Student: The target is a LysM domain-containing protein from a Clostridiales bacterium.

Target sequence: MKTALVCIDIYTVNEGDTLYSISEKYDVPVSLLMRINCIDDPYNLRIGTKLCIPGTEEQLPGNRPEPYKTHTVIPGDTLYLIAKKHGIKLDSLMRANPDIDPYNLLIGTELRIPG

Starting binder: SMSAAERRMYKRQVAFSLLMKAARSPAFAKRLMKKVKELGLSQDAIDLILAFVKSGGDPPENRKIIAKYPKGFEEMVKLADDLEPLLDQ

Computed backbone of the complex, before any changes:
């Protein structure tokens, strides 16, 4: 055990959720979700089940020291080009910055760079 | 693999990045225009590129310009796979 894990969120399973969709939403491997939540059958996930979303203490809401690098938007930037420059996937960058308008990327905006 | 919605969003960001780079690099604008003409994209796409070059890719203007030339933007989105290599240079 090299890094202590805590519950950074308690997610309530909704209609249509799978462990796969929750895994993608939080960027947490399905195997880890199953292990932490003591799940033996990934296909029998009941609506209303409370799932611990594992993470490090730095990932807790309101307790996020800049665990991500930031990128200050300059003229000519797009999310695609920024993702490429930082060697990350576009969807990861968009998920880290959910309130950003991809087409109206104001100069001086600070973007969170995951990873 | 990506969902259809994720792939469409990716292709839209490719098209937008081509326009933004063209807005700030005359040499790139020339290469993009040549490729657009080779692929047979409409005058709407040509006008879209020229509008971005003229505006300089100013963020408050970008959505308005795209909305003015929607056929051209959608053509670039459809051909994102053919156009994307220009961004790798």
């Amino acid at each position: 055990m090299k890094t202590a894990l805590v519950c950074i969120d308690i997610y309530t399973v909704n209609e249509g959720d799978t462990l796969y969709s929750i895994s993608e939403k939080y960027d947490v491997p399905v195997s880890l979700l199953m292990r932490i939540n003591c799940i033996d059958d990934p296909y029998n996930l009941r609506i209303g089940t409370k799932l611990c979303i594992p993470g490090t203490e730095e990932q807790l809401p309101g307790n996020r020291p800049e665990p991500y690098k930031t990128h200050t938007v300059i003229p000519g930037d797009t999310l695609y080009l920024i993702a490429k420059k930082h060697g990350i996937k576009l969807d990861s960058l968009m998920r880290a910055n959910p309130d950003i308008d991809p087409y109206n990327l104001l100069i001086g905006t600070e973007l969170r760079i995951p990873g | 693999s990506m969902s259809a919605a994720e792939r469409r969003m990716y292709k839209r960001q490719v098209a937008f990045s081509l326009l933004m780079k063209a807005a700030r690099s005359p040499a790139f604008a020339k290469r993009l225009m040549k490729k657009v003409k080779e692929l047979g994209l409409s005058q709407d796409a040509i006008d879209l590129i020229l509008a971005f070059v003229k505006s300089g890719g100013d963020p408050p203007e970008n959505r308005k310009i795209i909305a003015k030339y929607p056929k051209g933007f959608e053509e670039m989105v459809k051909l994102a796979d053919d156009l994307e290599p220009l961004l790798d240079q």

Tutor: Every structure and outcome here is a computed prediction, not an experimental measurement.

Student: What happens in the first trial, with R12M, V14F and F16W in the binder's first helix?

Tutor: The predicted effect is strongly negative. Originally, binder Arg12 grazes target Tyr103, Val14 rests against target Tyr80, and Phe16 lies against target Thr78 and Tyr103. The variant has no reliable placement. Larger rings may crowd the interface, but no single change can be blamed.

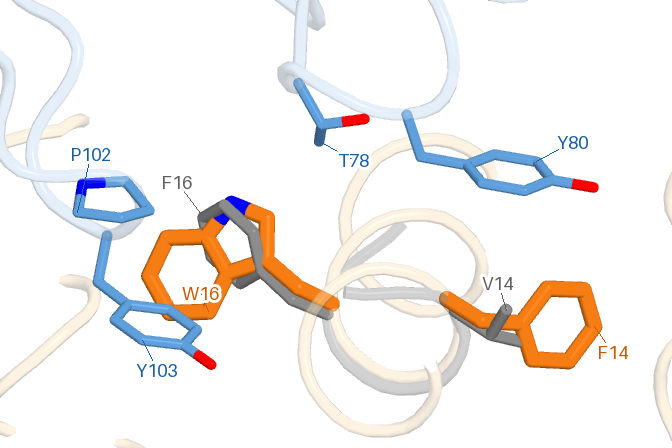
F16W and V14F near target Thr78, Tyr80 and Tyr103, with old side chains gray, new ones orange and target residues blue. Dashes in these pictures mark polar contacts in a single prediction; only those that persist from model to model count as bonds in the text.

Student: Back on the starting design, what about E84S in helix 5?

Tutor: It underperforms badly in silico. Binder Glu84 both hydrogen-bonds to target Tyr80 and leans against it, whereas the serine variant yields no trustworthy complex. Serine is polar too, but probably too short to do either job.

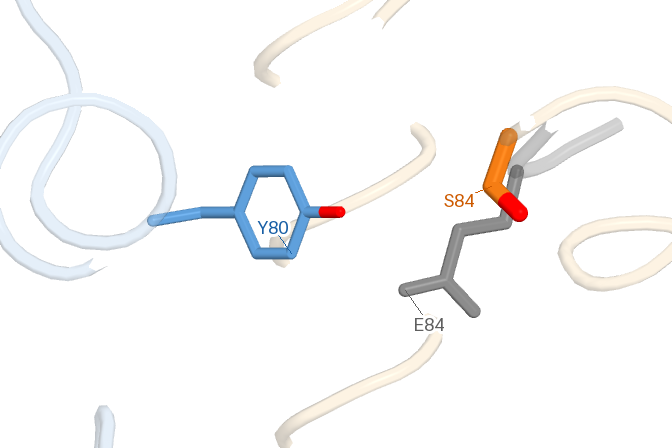
E84S beside target Tyr80.

Student: And P60S, in helix 4?

Tutor: The modelled interaction gets stronger, so this becomes the incumbent. Serine only brushes target Asn104, as proline did, but binder Asn62 now also nestles against target Tyr103. Removing proline's rigid ring may let this stretch settle differently.

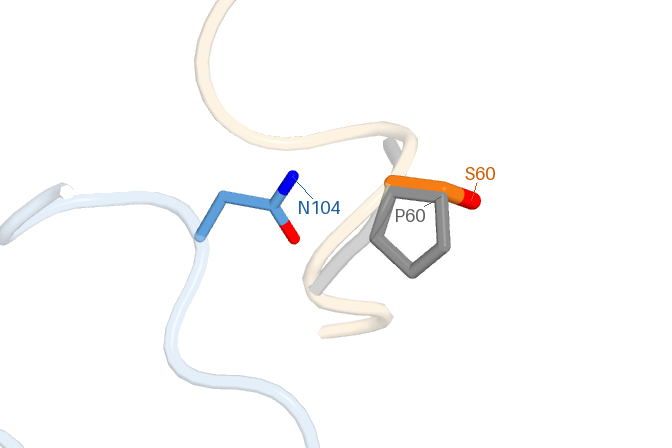
P60S beside target Asn104.

Student: How does K21I, in helix 1, compare with that incumbent?

Tutor: The prediction is essentially unchanged, and Lys21 stays. The lysine has no lasting contact with the target, while isoleucine reaches target Leu81. An extra hydrophobic contact does not automatically improve a design.

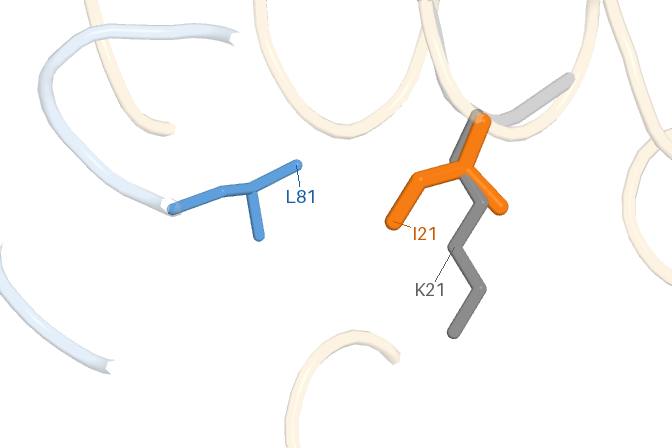
K21I beside target Leu81.

Student: What does P59Q do in helix 4?

Tutor: It is expected to hurt. Glutamine keeps proline's contacts with target Asn104 and Leu105 and adds a hydrogen bond to the Leu105 backbone, but binder Asn62 stops nestling against target Tyr103. Proline's rigidity may matter more here than the added bond.

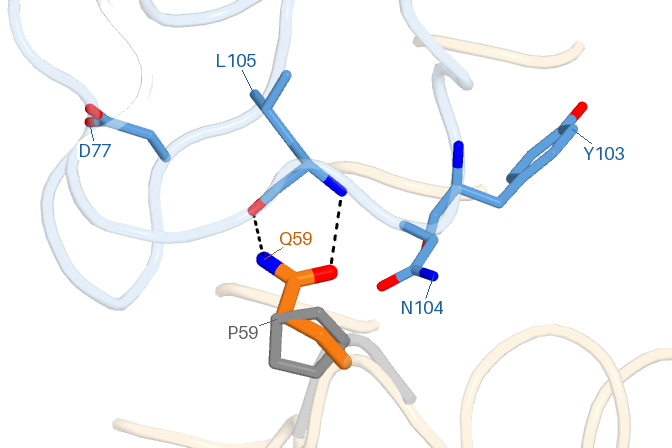
P59Q near target Tyr103, Asn104 and Leu105.

Student: Suppose helix 1 takes Q13I, F16L and M20Q together?

Tutor: The combination underperforms in silico. Binder Gln13 touches target Leu90, while isoleucine also reaches Leu79, Tyr80, Met94 and Pro102. However, Leu16 keeps only target Tyr103, losing Thr78, and Gln20 keeps Thr78 but loses target Gly76.

Elsewhere, binder Met2, Arg24 and Phe73 gain contacts, while Ser17 slips off target Leu81 and Asn62 loses its snug fit against Tyr103. With so much shifting, the cost cannot be assigned to one change.

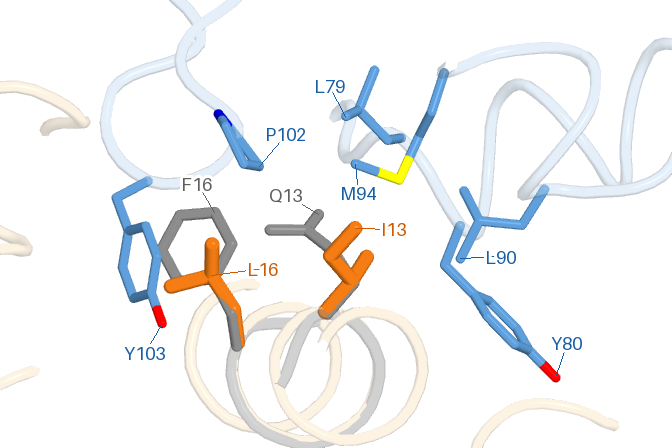
Q13I and F16L near target Leu79, Tyr80, Leu90, Met94, Pro102 and Tyr103.

Student: What about V14I in helix 1, with P59N and R63A in helix 4?

Tutor: Predicted binding gets much weaker, with no dependable pose. In the incumbent, Val14 touches target Tyr80, Pro59 meets target Asn104 and Leu105, and Arg63 lies against target Tyr103 while forming a salt bridge with Asp101. Alanine cannot supply that charge pairing, a plausible cost, though this trial does not isolate it.

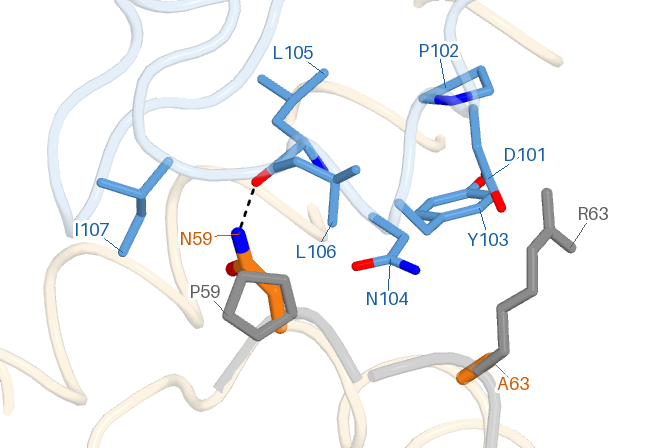
P59N and R63A along the target loop from Asp101 to Ile107.

Student: And E6P, early in helix 1?

Tutor: The predicted effect is neutral, so the incumbent stands. Binder Glu6 sits near target Asp91, negative beside negative. Proline removes that pairing but makes no steady contact of its own. Perhaps the repulsion is mild, or proline's drawbacks in a helix offset the relief.

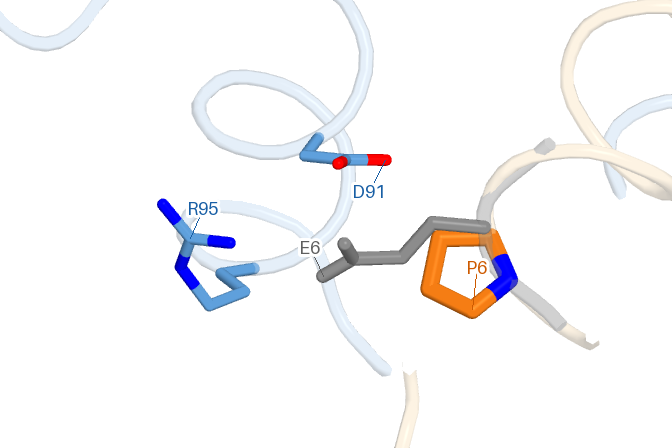
E6P near target Asp91 and Arg95.

Student: How does F16K fare?

Tutor: It is expected to hurt greatly. Binder Phe16 covers target Thr78 and Tyr103, and with lysine the binder has no convincing placement. The likely problem is burying a charge where a nonpolar group used to fit.

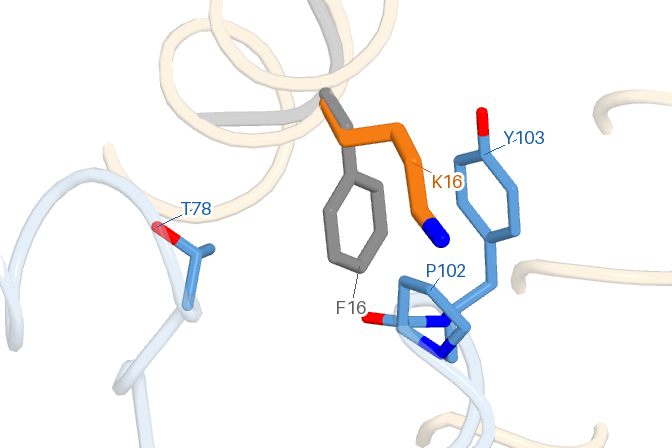
F16K near target Thr78, Pro102 and Tyr103.

Student: And F16G at the same position?

Tutor: The modelled interaction again gets far weaker, and no reliable complex emerges. Glycine leaves nothing to cover target Thr78 and Tyr103, and it tends to destabilize helices. Together with lysine, this suggests the position needs a nonpolar side chain.

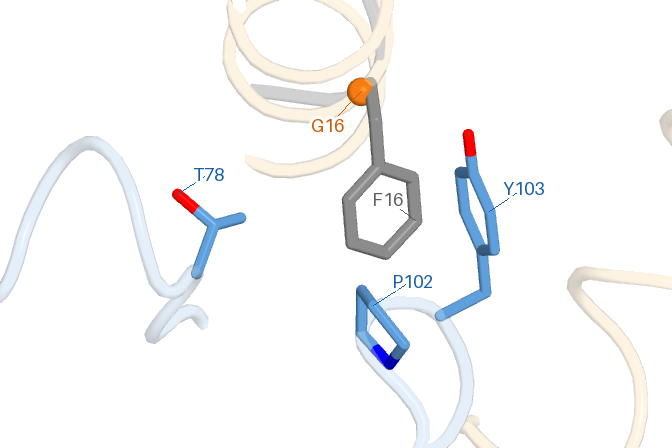
F16G near target Thr78, Pro102 and Tyr103.

Student: What comes of Y10R in helix 1?

Tutor: The predicted effect is negative. Binder Tyr10 touches both Tyr80 and Leu90 on the target, while arginine keeps only Leu90. A broad aromatic ring seems to suit this hydrophobic patch better than a flexible, charged chain.

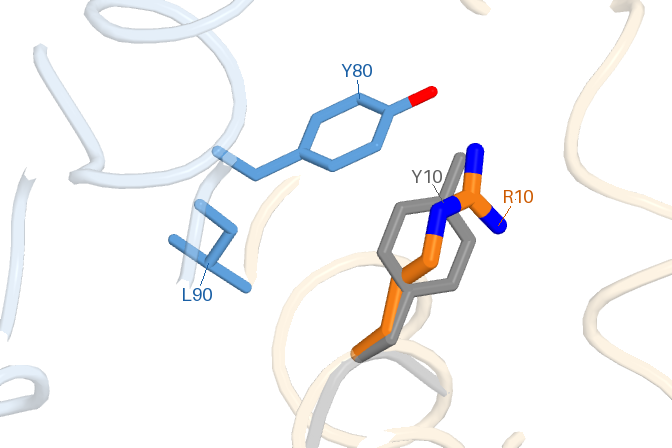
Y10R near target Tyr80 and Leu90.

Student: What about F16L on its own?

Tutor: It outperforms in silico and joins Ser60 in the new incumbent. Leucine keeps phenylalanine's contacts with target Thr78 and Tyr103. Binder Gln13 now hydrogen-bonds to the backbones of target Leu79 and Pro102, and the Ser60 backbone bonds to target Asn104. These gains come with looser contact between binder Ser17 and target Tyr80, and between Asn62 and Tyr103.

A smaller hydrophobic side chain may let the polar groups line up. The earlier combination containing F16L had replaced Gln13 with isoleucine, whose side chain cannot make those bonds.

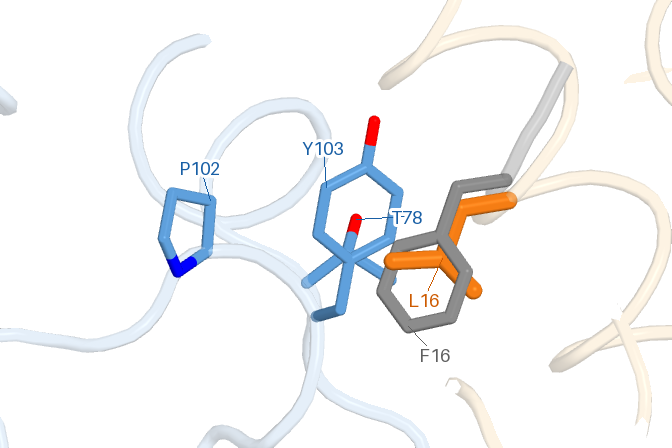
F16L near target Thr78, Pro102 and Tyr103.

Student: From there, what does E84L do?

Tutor: The modelled interaction gets weaker. Leucine still leans against target Tyr80 but loses glutamate's hydrogen bond. Since serine caused a larger setback in its own trial, both reach and hydrogen bonding seem to count here.

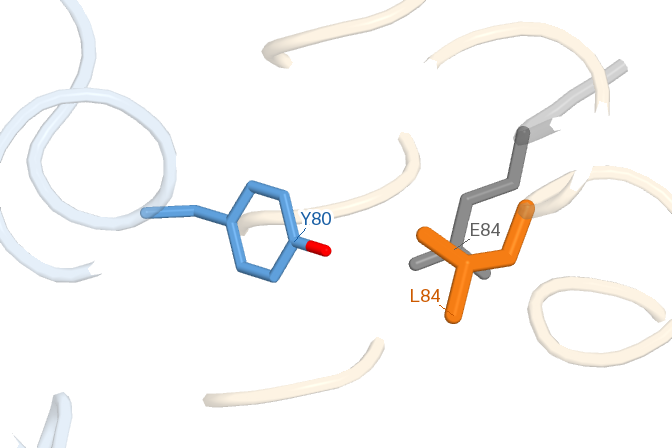
E84L beside target Tyr80.

Student: And E6P and Q13Y in helix 1, with I66H in helix 4?

Tutor: Together they are expected to hurt severely, leaving no credible pose. In the incumbent, Glu6 touches target Asp91, Gln13 bonds to the target backbone and meets Leu90, and Ile66 rests against target Tyr103. E6P alone was neutral on an earlier incumbent, so suspicion falls on bulky Tyr13 or the more polar His66, without separating them.

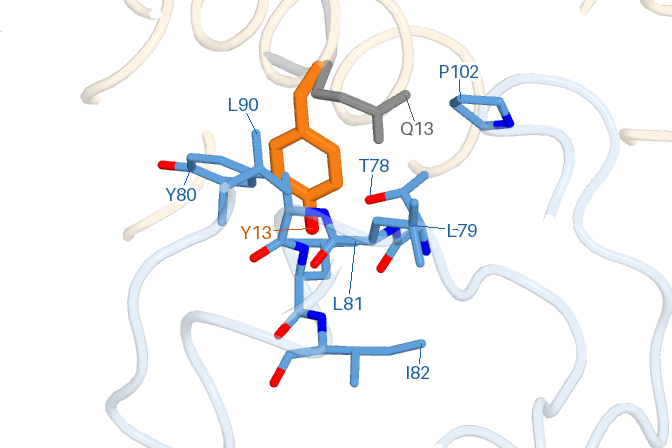
Q13Y near target Leu79, Tyr80, Leu90 and Pro102.

Student: How about E6Q and R24F in helix 1, with D58K in a loop?

Tutor: The predicted effect is positive, and all three enter the incumbent. Gln6 hydrogen-bonds to target Asp91, replacing a like-charge pairing. Phe24 keeps arginine's contact with target Pro75 and adds Gly76. Neither aspartate nor lysine at binder position 58 makes a lasting target contact. The new hydrogen bond and the ring's wider contact are both plausible contributors, but the credit belongs to the set.

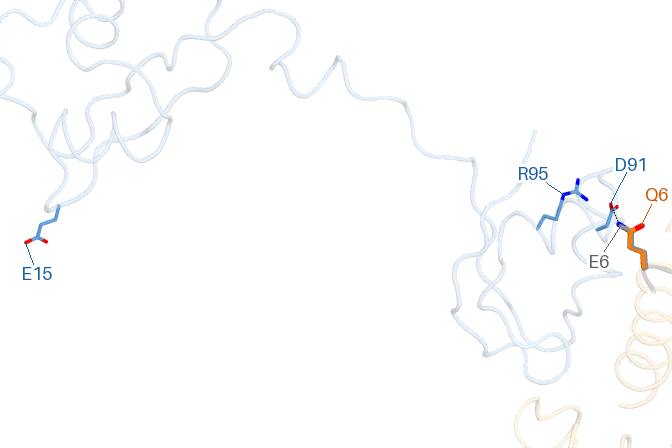
E6Q near target Asp91 and Arg95.

Student: What happens with R63K in helix 4?

Tutor: It underperforms in silico, so Arg63 stays. Lysine preserves both the salt bridge to target Asp101 and the contact with Tyr103. Elsewhere, binder Arg12 gains a hydrogen bond to Tyr103, while Gln13 loses its bond to the target Leu79 backbone. That loss may matter, but the local contacts do not explain the result.

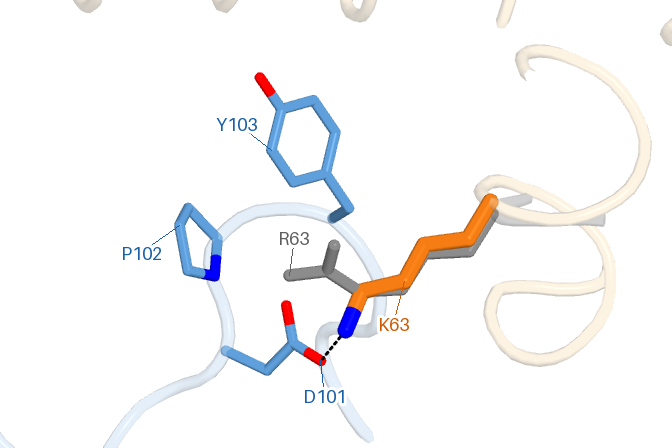
R63K near target Asp101, Pro102 and Tyr103.

Student: Which design comes out best overall?

Tutor: The one carrying E6Q, F16L, R24F, D58K and P60S. It far outperforms the start in silico, and its interface is predicted with confidence.

Final binder: SMSAAQRRMYKRQVALSLLMKAAFSPAFAKRLMKKVKELGLSQDAIDLILAFVKSGGKPSENRKIIAKYPKGFEEMVKLADDLEPLLDQ

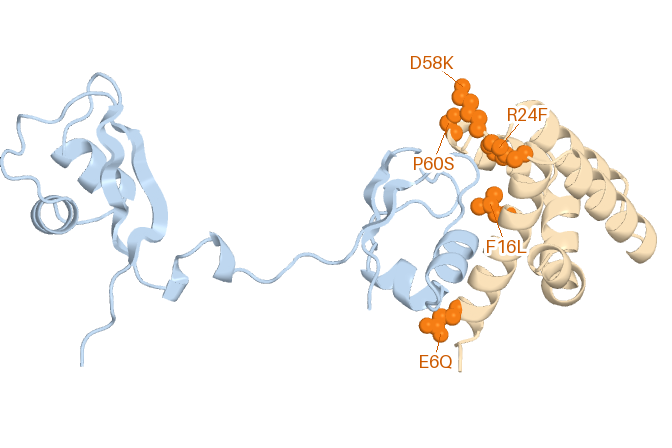
The final complex, with the target pale blue, the binder pale orange and side chains that differ from the start as orange spheres.

Student: So what does this target want from a binder?

Tutor: The predictions favor hydrophobic cover around target Tyr80 and Tyr103, supported by well-placed polar groups. Around Tyr80, that means an aromatic residue at binder position 10, nonpolar Val14 and Leu87, and a long hydrogen-bond acceptor like Glu84. Against target Thr78 and Tyr103, binder position 16 does best with a medium-sized hydrophobic residue like leucine, alongside Gln13 bonding to the target backbone.

Along the target loop from Asp101 to Ile107, the predictions favor proline at binder position 59, serine at 60 and arginine at 63, with Ile66 and Phe73 also covering Tyr103. Gln6 facing target Asp91 and Phe24 over Pro75 and Gly76 are supported only as part of a group. Binder Ser17 bonding to target Thr78 and Asp88 pairing with target Lys84 persist from start to finish, but are untested.

The predictions argue against lysine or glycine at binder position 16, arginine at 10, glutamine at 59, serine or leucine at 84, and even the conservative lysine at 63. They also caution against adding a contact for its own sake, since it may bring nothing or come at the expense of others.